The target is a DUF4832 domain-containing protein from Pontiella desulfatans.

Target sequence: MDSGMFNRKTWTHARKARGIECVRKMGYEFHIPQAEYHEDAGRLTISFQIENRGVAPFYHAWPIELALLSNEQTEAAPQKTNETLLHILPGAPPKGIQLGIDVSACSPGSHKILLRVPNPLPGAAPVRFANRSQDQDLAGWITLGTVQIR

Starting minibinder sequence: HHHHHHDDEEKEELRKFLKILIEAQKEFIELAEEDDDDEDEEFIEEMKEIYEEMKEALDGNDVTADILQQLQVASQSIALHILQ

A model of the two together, with the target as the first chain:
């Protein structure tokens, strides 16, 4: 029996909104409202903002990681950055981050730009973001966008 | 009159956040139980277990940033699953 398509939540919009508010009150809730990126001469520049819609800051300096994922790949090769979720305070203006990635060795074509904040404990899942693209193209990653290399 | 040490102020702040978390956890559990759909029963029971861990941490007076963040991550993960 194919029952998977009937395992849906039946919460009303109002109850979902109350539930989402509870999640927000449980701590942090990171969201990247927009990202911009362009490639030029083998360098990809990525600019994005992170906001915290929750009620508590993030207490650890876990590095933000980025990756490019081509249509032919099923795994990402993470690149650790020097950026973290520290000091992204609830209710404060979003924190802007700008990063450059050398893509001169990447194959031509379409690549997904992925972001995560891994948990340093073995086997633990990365920080979940409130973006709709969470887990869209790879489990544990949000997708910021798609770029054409070369 | 007593003056708080800096260390005591940090512990009080962490305890305040844990109390907020406990109330949010309780409210979410009550909200989820209003649904008569039993597909979430195991997740709701897990949330109740975490709720008891939160209360035990508050009573134990050893609220650290690591403990608080661990409880927050666990709570949010299950709650988001129920919401999806």
């Amino acid at each position: 029996m194919d029952s998977g398509m009937f395992n849906r939540k039946t919460w009303t919009h109002a109850r979902k909104a109350r539930g989402i508010e509870c999640v927000r009150k449980m701590g942090y809730e990171f969201h990247i409202p927009q990202a911009e990126y362009h490639e030029d001469a083998g360098r990809l520049t990525i600019s994005f903002q992170i906001e915290n819609r929750g009620v508590a800051p993030f207490y650890h300096a876990w590095p933000i990681e980025l990756a490019l994922l081509s249509n032919e790949q099923t795994e990402a090769a993470p690149q650790k950055t020097n950026e973290t979720l520290l000091h992204i305070l609830p209710g404060a203006p979003p924190k802007g981050i700008q990063l450059g990635i050398d893509v001169s060795a990447c194959s031509p074509g379409s690549h997904k730009i992925l972001l995560r904040v891994p948990n340093p404990l073995p086997g633990a899942a990365p920080v979940r973001f409130a973006n709709r693209s969470q887990d869209q193209d790879l489990a544990g990653w949000i997708t910021l966008g798609t770029v054409q290399i070369r | 009159h007593h003056h708080h040490h800096h260390d005591d102020e940090e512990k009080e702040e962490l305890r305040k956040f844990l109390k907020i978390l406990i109330e949010a956890q309780k409210e979410f559990i009550e909200l989820a139980e209003e649904d008569d759909d039993d597909e979430d029963e195991e997740f709701i029971e897990e949330m109740k277990e975490i709720y008891e861990e939160m209360k035990e941490a508050l009573d134990g007076n050893d609220v650290t940033a690591d403990i608080l963040q661990q409880l927050q991550v666990a709570s949010q993960s299950i709650a988001l699953h129920i919401l999806q």

All structures and binding effects described here are computed predictions, not measurements.

The first round makes Q69I+A79G in the binder, and the prediction places it below the starting design. On binder helix 3, Q69 lies against target F58 and H60 and hydrogen-bonds to the backbone of Y59, while binder A79 touches target M26. The variant cannot be placed reliably, so neither substitution can be singled out, although glycine generally destabilizes a helix. The starting sequence remains the working design.

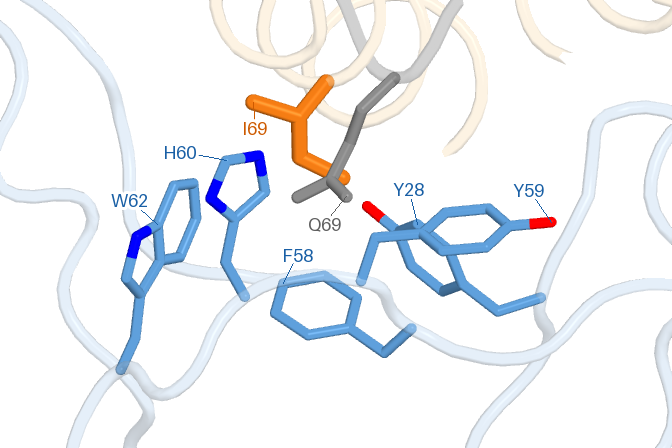
Q69I, with the old side chain in gray, the new one in orange and target Y28, F58, Y59, H60 and W62 in blue. The close-ups each come from a single predicted structure, whose polar contacts are dashed; the text follows the consensus of the predictions, so the two can differ.

Carrying A24I+Q72N, the binder is predicted to bind more weakly than the working design. A24, on helix 1, sits against target K25 and M26, and binder Q72 reaches from helix 3 to hydrogen-bond with the backbone of that methionine. Isoleucine may crowd a spot that suits alanine, but there is no dependable model of the complex to check this against.

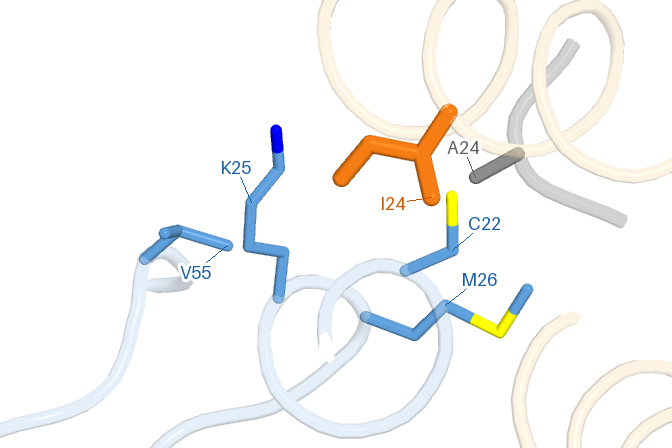
A24I beside target C22, K25, M26 and V55.

The D35E+Q72N substitutions reduce predicted affinity. D35, on binder helix 1, hydrogen-bonds to target W11 and forms a salt bridge with R15. Both substitutions keep their functional group while changing its reach by one methylene. The variant's position is uncertain, leaving the loss unexplained.

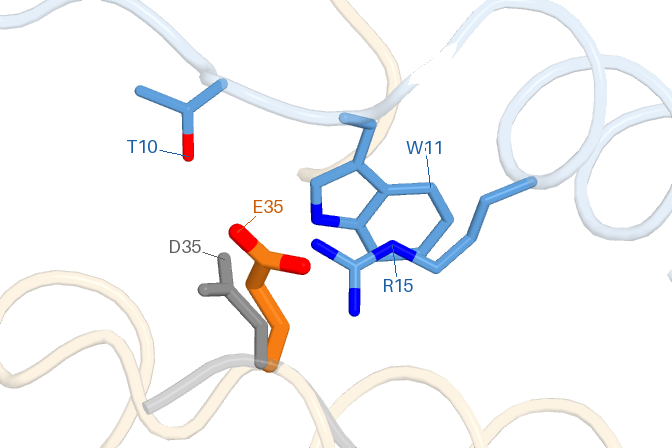
D35E near target T10, W11 and R15, with the variant superimposed on the earlier design's pose.

Modelling puts E13G+L31I below the working design. On helix 1, position 13 has no lasting target contact before or after. L31 rests against target W11, R15 and R18; isoleucine keeps W11 and R18 but meets R15 through a backbone hydrogen bond, as binder A32 now does. Farther off, binder D66 and Q76 lose hydrogen bonds to target H60 and V23, respectively. Glycine may loosen the helix, though its effect is not isolated.

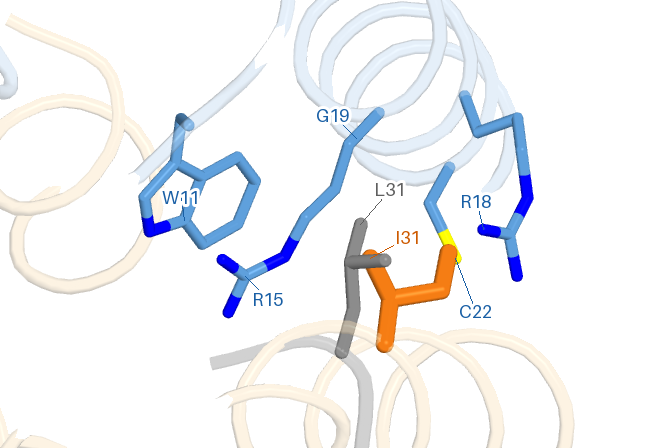
L31I among target W11, R15, R18, G19 and C22.

With D35E+D37I, the binder is expected to be weaker. E35 keeps the salt bridge to target R15 but trades its hydrogen bond to W11 for packing. Binder loop residue 37, which only grazes target R8 as aspartate, now lies against K9 and T10. Binder L83 gains a backbone hydrogen bond to target K16, but binder E34 loses its salt bridge to target R18 and binder A65 leaves target Y59, which may outweigh the gains.

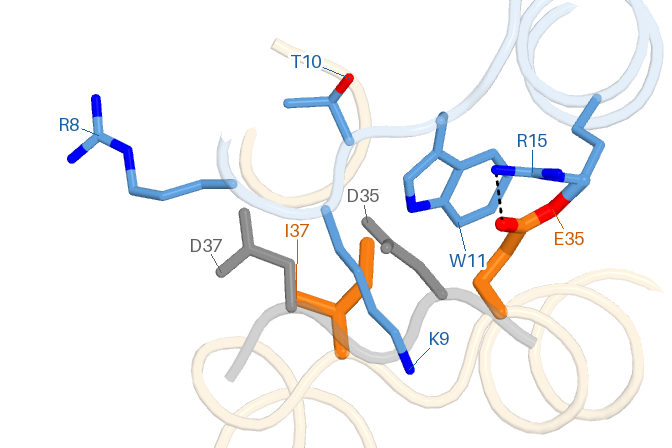
D35E+D37I alongside target R8, K9, T10, W11 and R15.

The A24I+L31I+D35E substitutions sharply reduce computed affinity. All three fall on helix 1, where the original residues cover target W11, R15, R18, K25 and M26. No trustworthy bound arrangement emerges, so this round alone cannot say which is responsible.

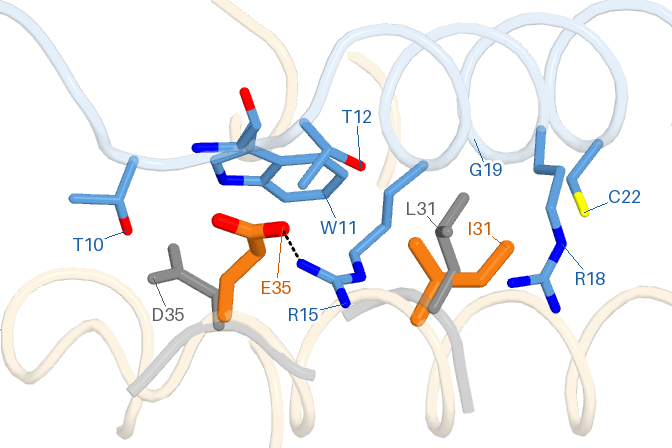
L31I+D35E with target W11, R15, R18 and their neighbors.

The prediction for L31I+D35E is about level with the working design, which stays unchanged. I31 again touches target W11 and R18, while E35 rests on target R15 without aspartate's salt bridge or its hydrogen bond to W11. Backbone hydrogen bonds from binder I31 and A32 to target R15, and new contacts between binder E39 and target R8, may compensate. The previous variant differs only by A24I, which ties its large loss to that substitution and suggests little room at position 24.

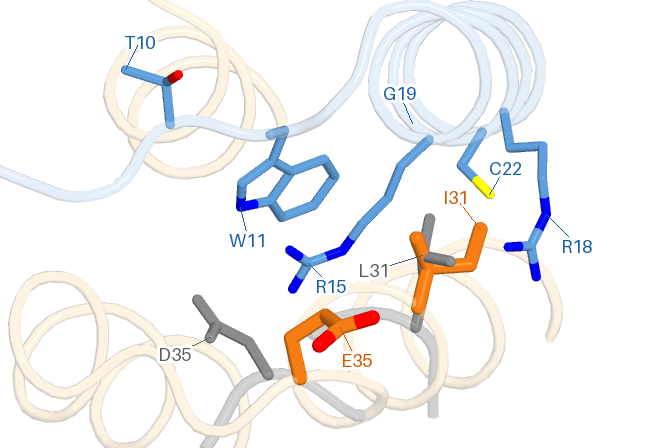
L31I+D35E facing target T10, W11, R15 and R18.

Carrying F17Y+D35E, the binder is predicted to be stronger, and it becomes the working design. On helix 1, Y17 covers target A56, P57 and Y59 just as phenylalanine does. E35 keeps the salt bridge to target R15 and leans on W11 instead of hydrogen-bonding to it. Nearby, binder E34 switches from target R18 to R15, and binder E27 takes up R18. Better charge pairing could help, but D35E has appeared without benefit before, and the contacts reveal no role for the tyrosine hydroxyl.

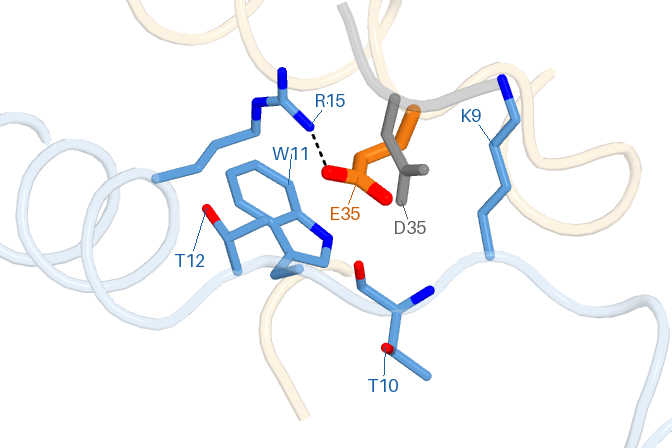
D35E beside target K9, T10, W11, T12 and R15.

The A65E+Q72F substitutions, both on helix 3, lower predicted affinity. Position 65 touches target Y59 either way. Q72 now rests against target G27, and phenylalanine extends that contact to M26, Y28 and A56. The broader packing does not explain the loss; the ring may fit with strain, or the glutamate may pay for shedding water.

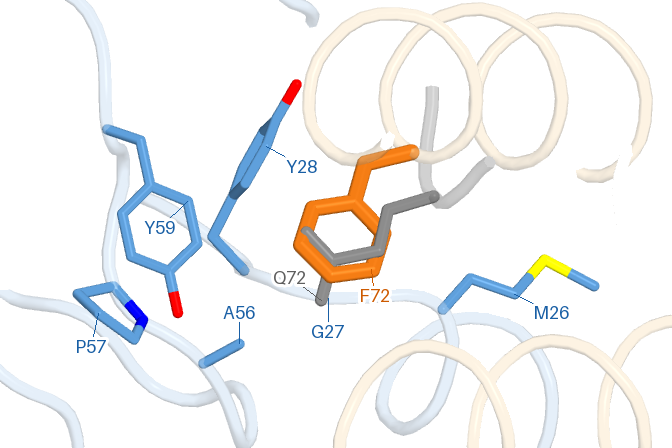
Q72F among target M26, G27, Y28 and A56.

Modelling places E35S+Q69R far below the working design. S35 hydrogen-bonds to target T10 and W11 but gives up the salt bridge to R15. R69 keeps target F58 and reaches W62, losing glutamine's hydrogen bonds to the backbone of Y59 and H60, and binder Q76 stops packing against target V23. A positive charge may suit the aromatic patch poorly, although the lost salt bridge could also contribute.

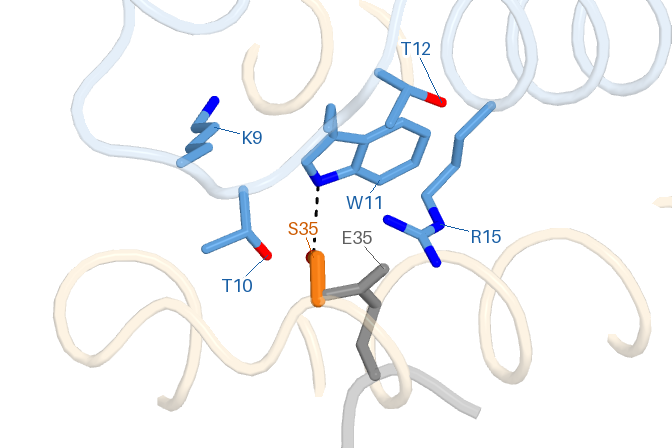
E35S near target T10, W11 and R15.

With L14T+I82P, the binder is expected to be much weaker. L14, on helix 1, contacts target Y59, and I82, late in helix 3, contacts target W11. The variant has no reliable placement, but threonine offers less hydrophobic surface and proline lacks the amide hydrogen a helix uses, so either could do harm.

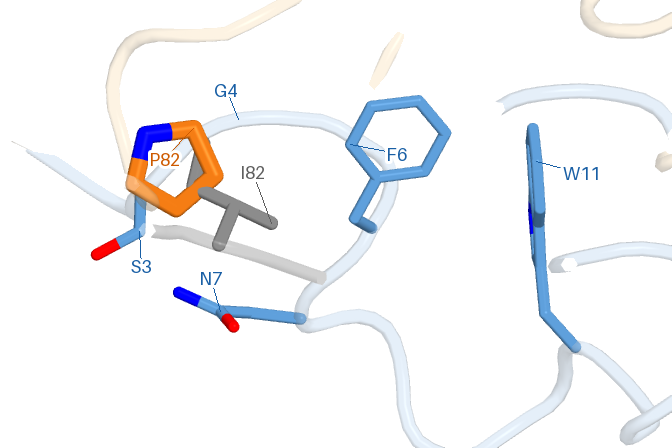
I82P beside target G4, F6, N7 and W11.

The A24F+E39T+M47W substitutions greatly reduce predicted affinity. Binder A24 sits against target K25, while E39 and M47, on helix 2, only brush target R8 and M26, respectively. The new complex is too uncertain to read. Crowding at position 24 would agree with A24I, though tryptophan might also disturb the binder's own packing.

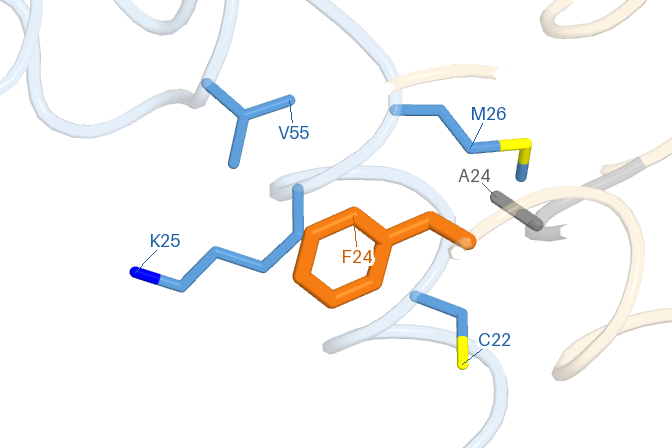
A24F with target C22, K25, M26 and V55.

The calculation ranks E39R+Q72N+Q84T far below the working design. Position 39 goes from grazing target R8 to hydrogen-bonding with the N7 backbone. N72 exchanges contact with target G27 for hydrogen bonds to Y28 and the M26 backbone, and the binder's terminal residue stays free. Despite further gains elsewhere, binder Y17, A24 and F28 lose their packing against target P57, K25 and M26, respectively. The added hydrogen bonds may be poor compensation for a less well seated helix 1.

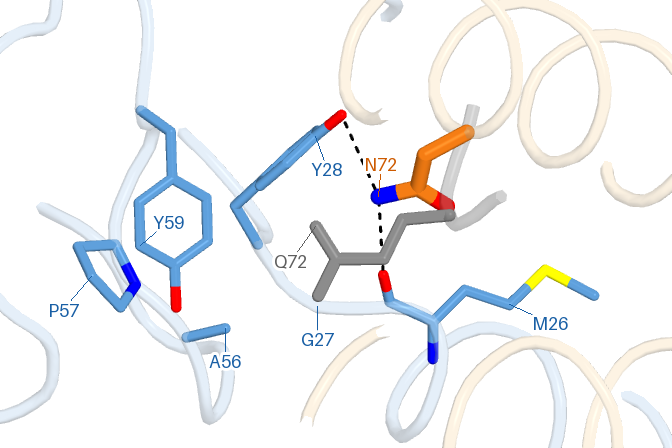
Q72N among target M26, G27, Y28 and P57.

Carrying I20M+F43Y+Q76K, the binder is predicted to be far stronger, and all three pass into the working design. On helix 1, I20 contacts target K25, whereas methionine reaches V55. Position 43, on helix 2, makes no steady contact in either form. On helix 3, K76 loses glutamine's hydrogen bond to the target V23 backbone, keeps the one to Y28, and packs against Y28 as well as V23 and M26. Binder L83 gains target K16, while the binder's E27 salt bridge and Q72 packing lapse. The long, flexible chains at 20 and 76 plausibly fit these hydrophobic surfaces better, but the credit cannot be divided.

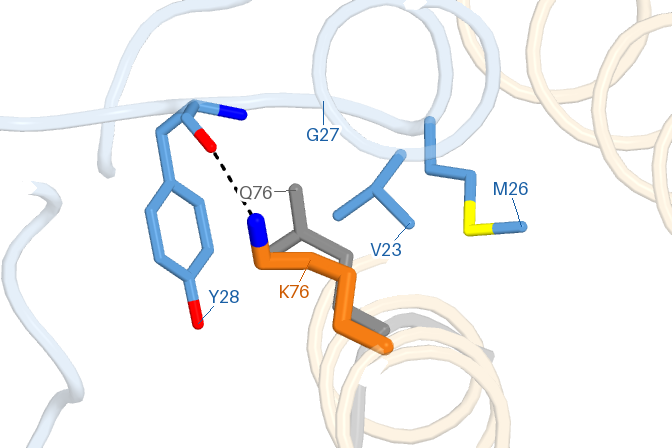
Q76K against target V23, M26, G27 and Y28.

The E39K+Q69K substitutions cut computed affinity steeply. Binder E39 has no persistent partner at this stage, while Q69 lies on target F58 and H60 and hydrogen-bonds to the Y59 backbone. The variant finds no convincing position. As with Q69R, a cation at 69 is suspect, but lysine at 39 could also be repelled by target R8 and K9.

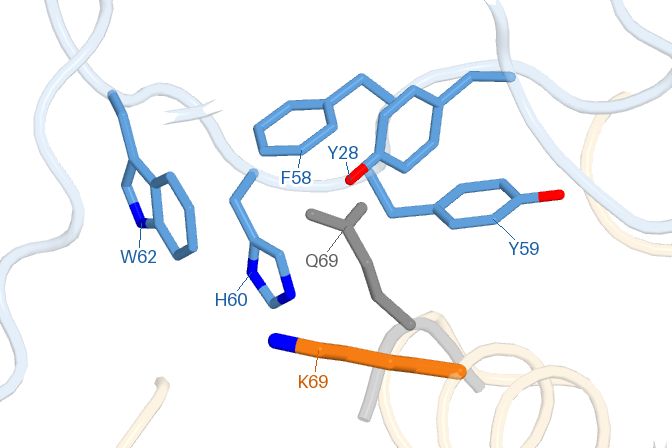
Q69K near target F58, Y59, H60 and W62.

Modelling places E35H+Q69I above the working design, and the pair is carried forward. H35 gives up target T10 and the R15 salt bridge, keeps W11, and both packs against K9 and hydrogen-bonds to its backbone. Binder E34 regains its salt bridge with target R18. I69 loses glutamine's hydrogen bond but lies across target F58, Y59, H60 and W62, a natural setting for a hydrophobic side chain. Q69I also appears in the losing first round, so that loss may reflect A79G or the different background.

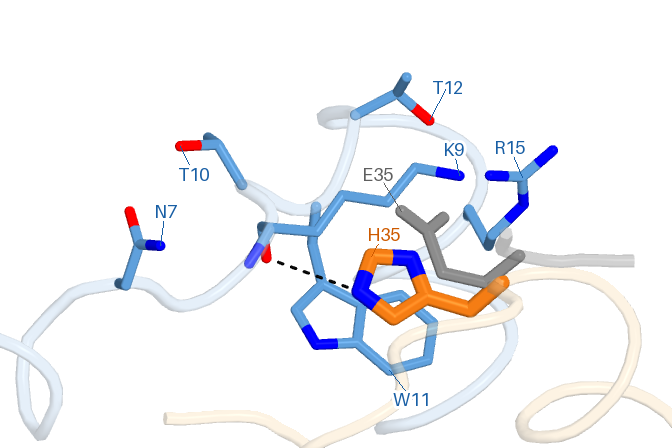
E35H beside target K9, T10, W11 and R15.

With A24G+L80I, the binder is expected to be weaker. G24 loses alanine's packing against target K25 and M26, only skimming C22 and M26. On helix 3, I80 keeps leucine's contacts with target V23 and R128. A few contacts form elsewhere, but binder H35 loses its hydrogen bonds to target K9. The missing methyl group and a more flexible helix seem the likelier cause, though L80I is not cleared.

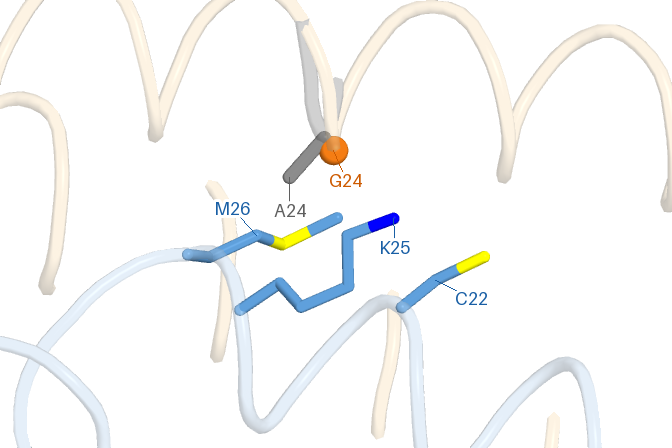
A24G facing target C22, K25 and M26.

The H35E+V73S substitutions are roughly neutral for predicted affinity and are not kept. E35 leaves target K9, hydrogen-bonds to T10 and the W11 backbone, and restores the R15 salt bridge. On helix 3, S73 swaps valine's contact with target A125 for a hydrogen bond to Y28. Binder D37 and D40 lose their links to target K9 and R8, respectively, so one polar network seems to replace another of similar worth.

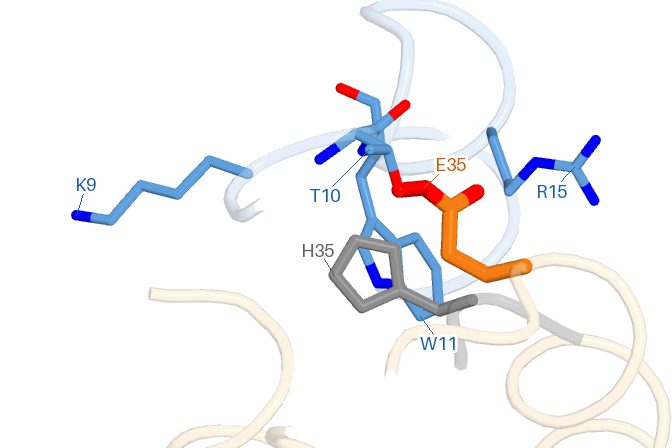
H35E with target K9, T10, W11 and R15.

The best design overall is therefore F17Y+I20M+D35H+F43Y+Q69I+Q76K relative to the start. It is predicted to bind far better than the starting design, with a confidently modelled interface.

Final sequence: HHHHHHDDEEKEELRKYLKMLIEAQKEFIELAEEHDDDEDEEYIEEMKEIYEEMKEALDGNDVTADILIQLQVASKSIALHILQ

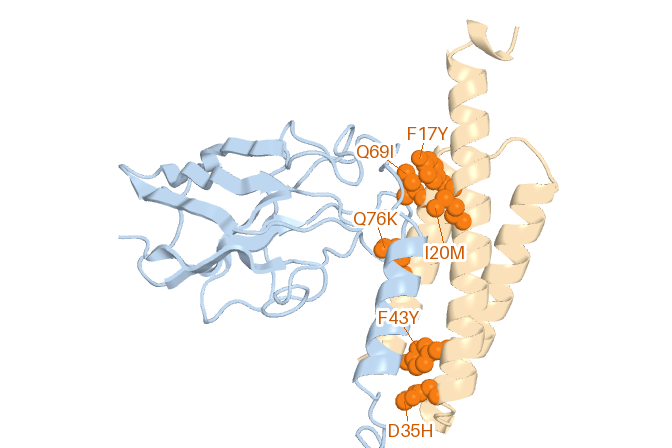
The whole final complex, with the target in pale blue, the binder in pale orange and side chains that differ from the start as orange spheres.

The predictions favor a binder that lays hydrophobic side chains from helices 1 and 3 along target W11, G19, C22, V23 and M26. Binder L21, F28, L31, L80 and L83 do this, with alanine at 24, where variants with larger or smaller residues all fare worse. The favored combination adds methionine at 20 for target V55 and lysine at 76 for target V23, M26 and Y28. The target loop from A56 to W62 is best met by leucine at 14, an aromatic ring at 17 and an uncharged residue such as isoleucine at 69.

Around the target's basic R8, K9, R15, R18 and K25, the models favor a polar rim, with acids at binder positions 27, 34, 39 and 40 and either histidine or glutamate at 35. Although the evidence comes from combined substitutions, they disfavor positive charge at 39 or 69, asparagine or phenylalanine in place of Q72, and glycine or proline within the contacting helices.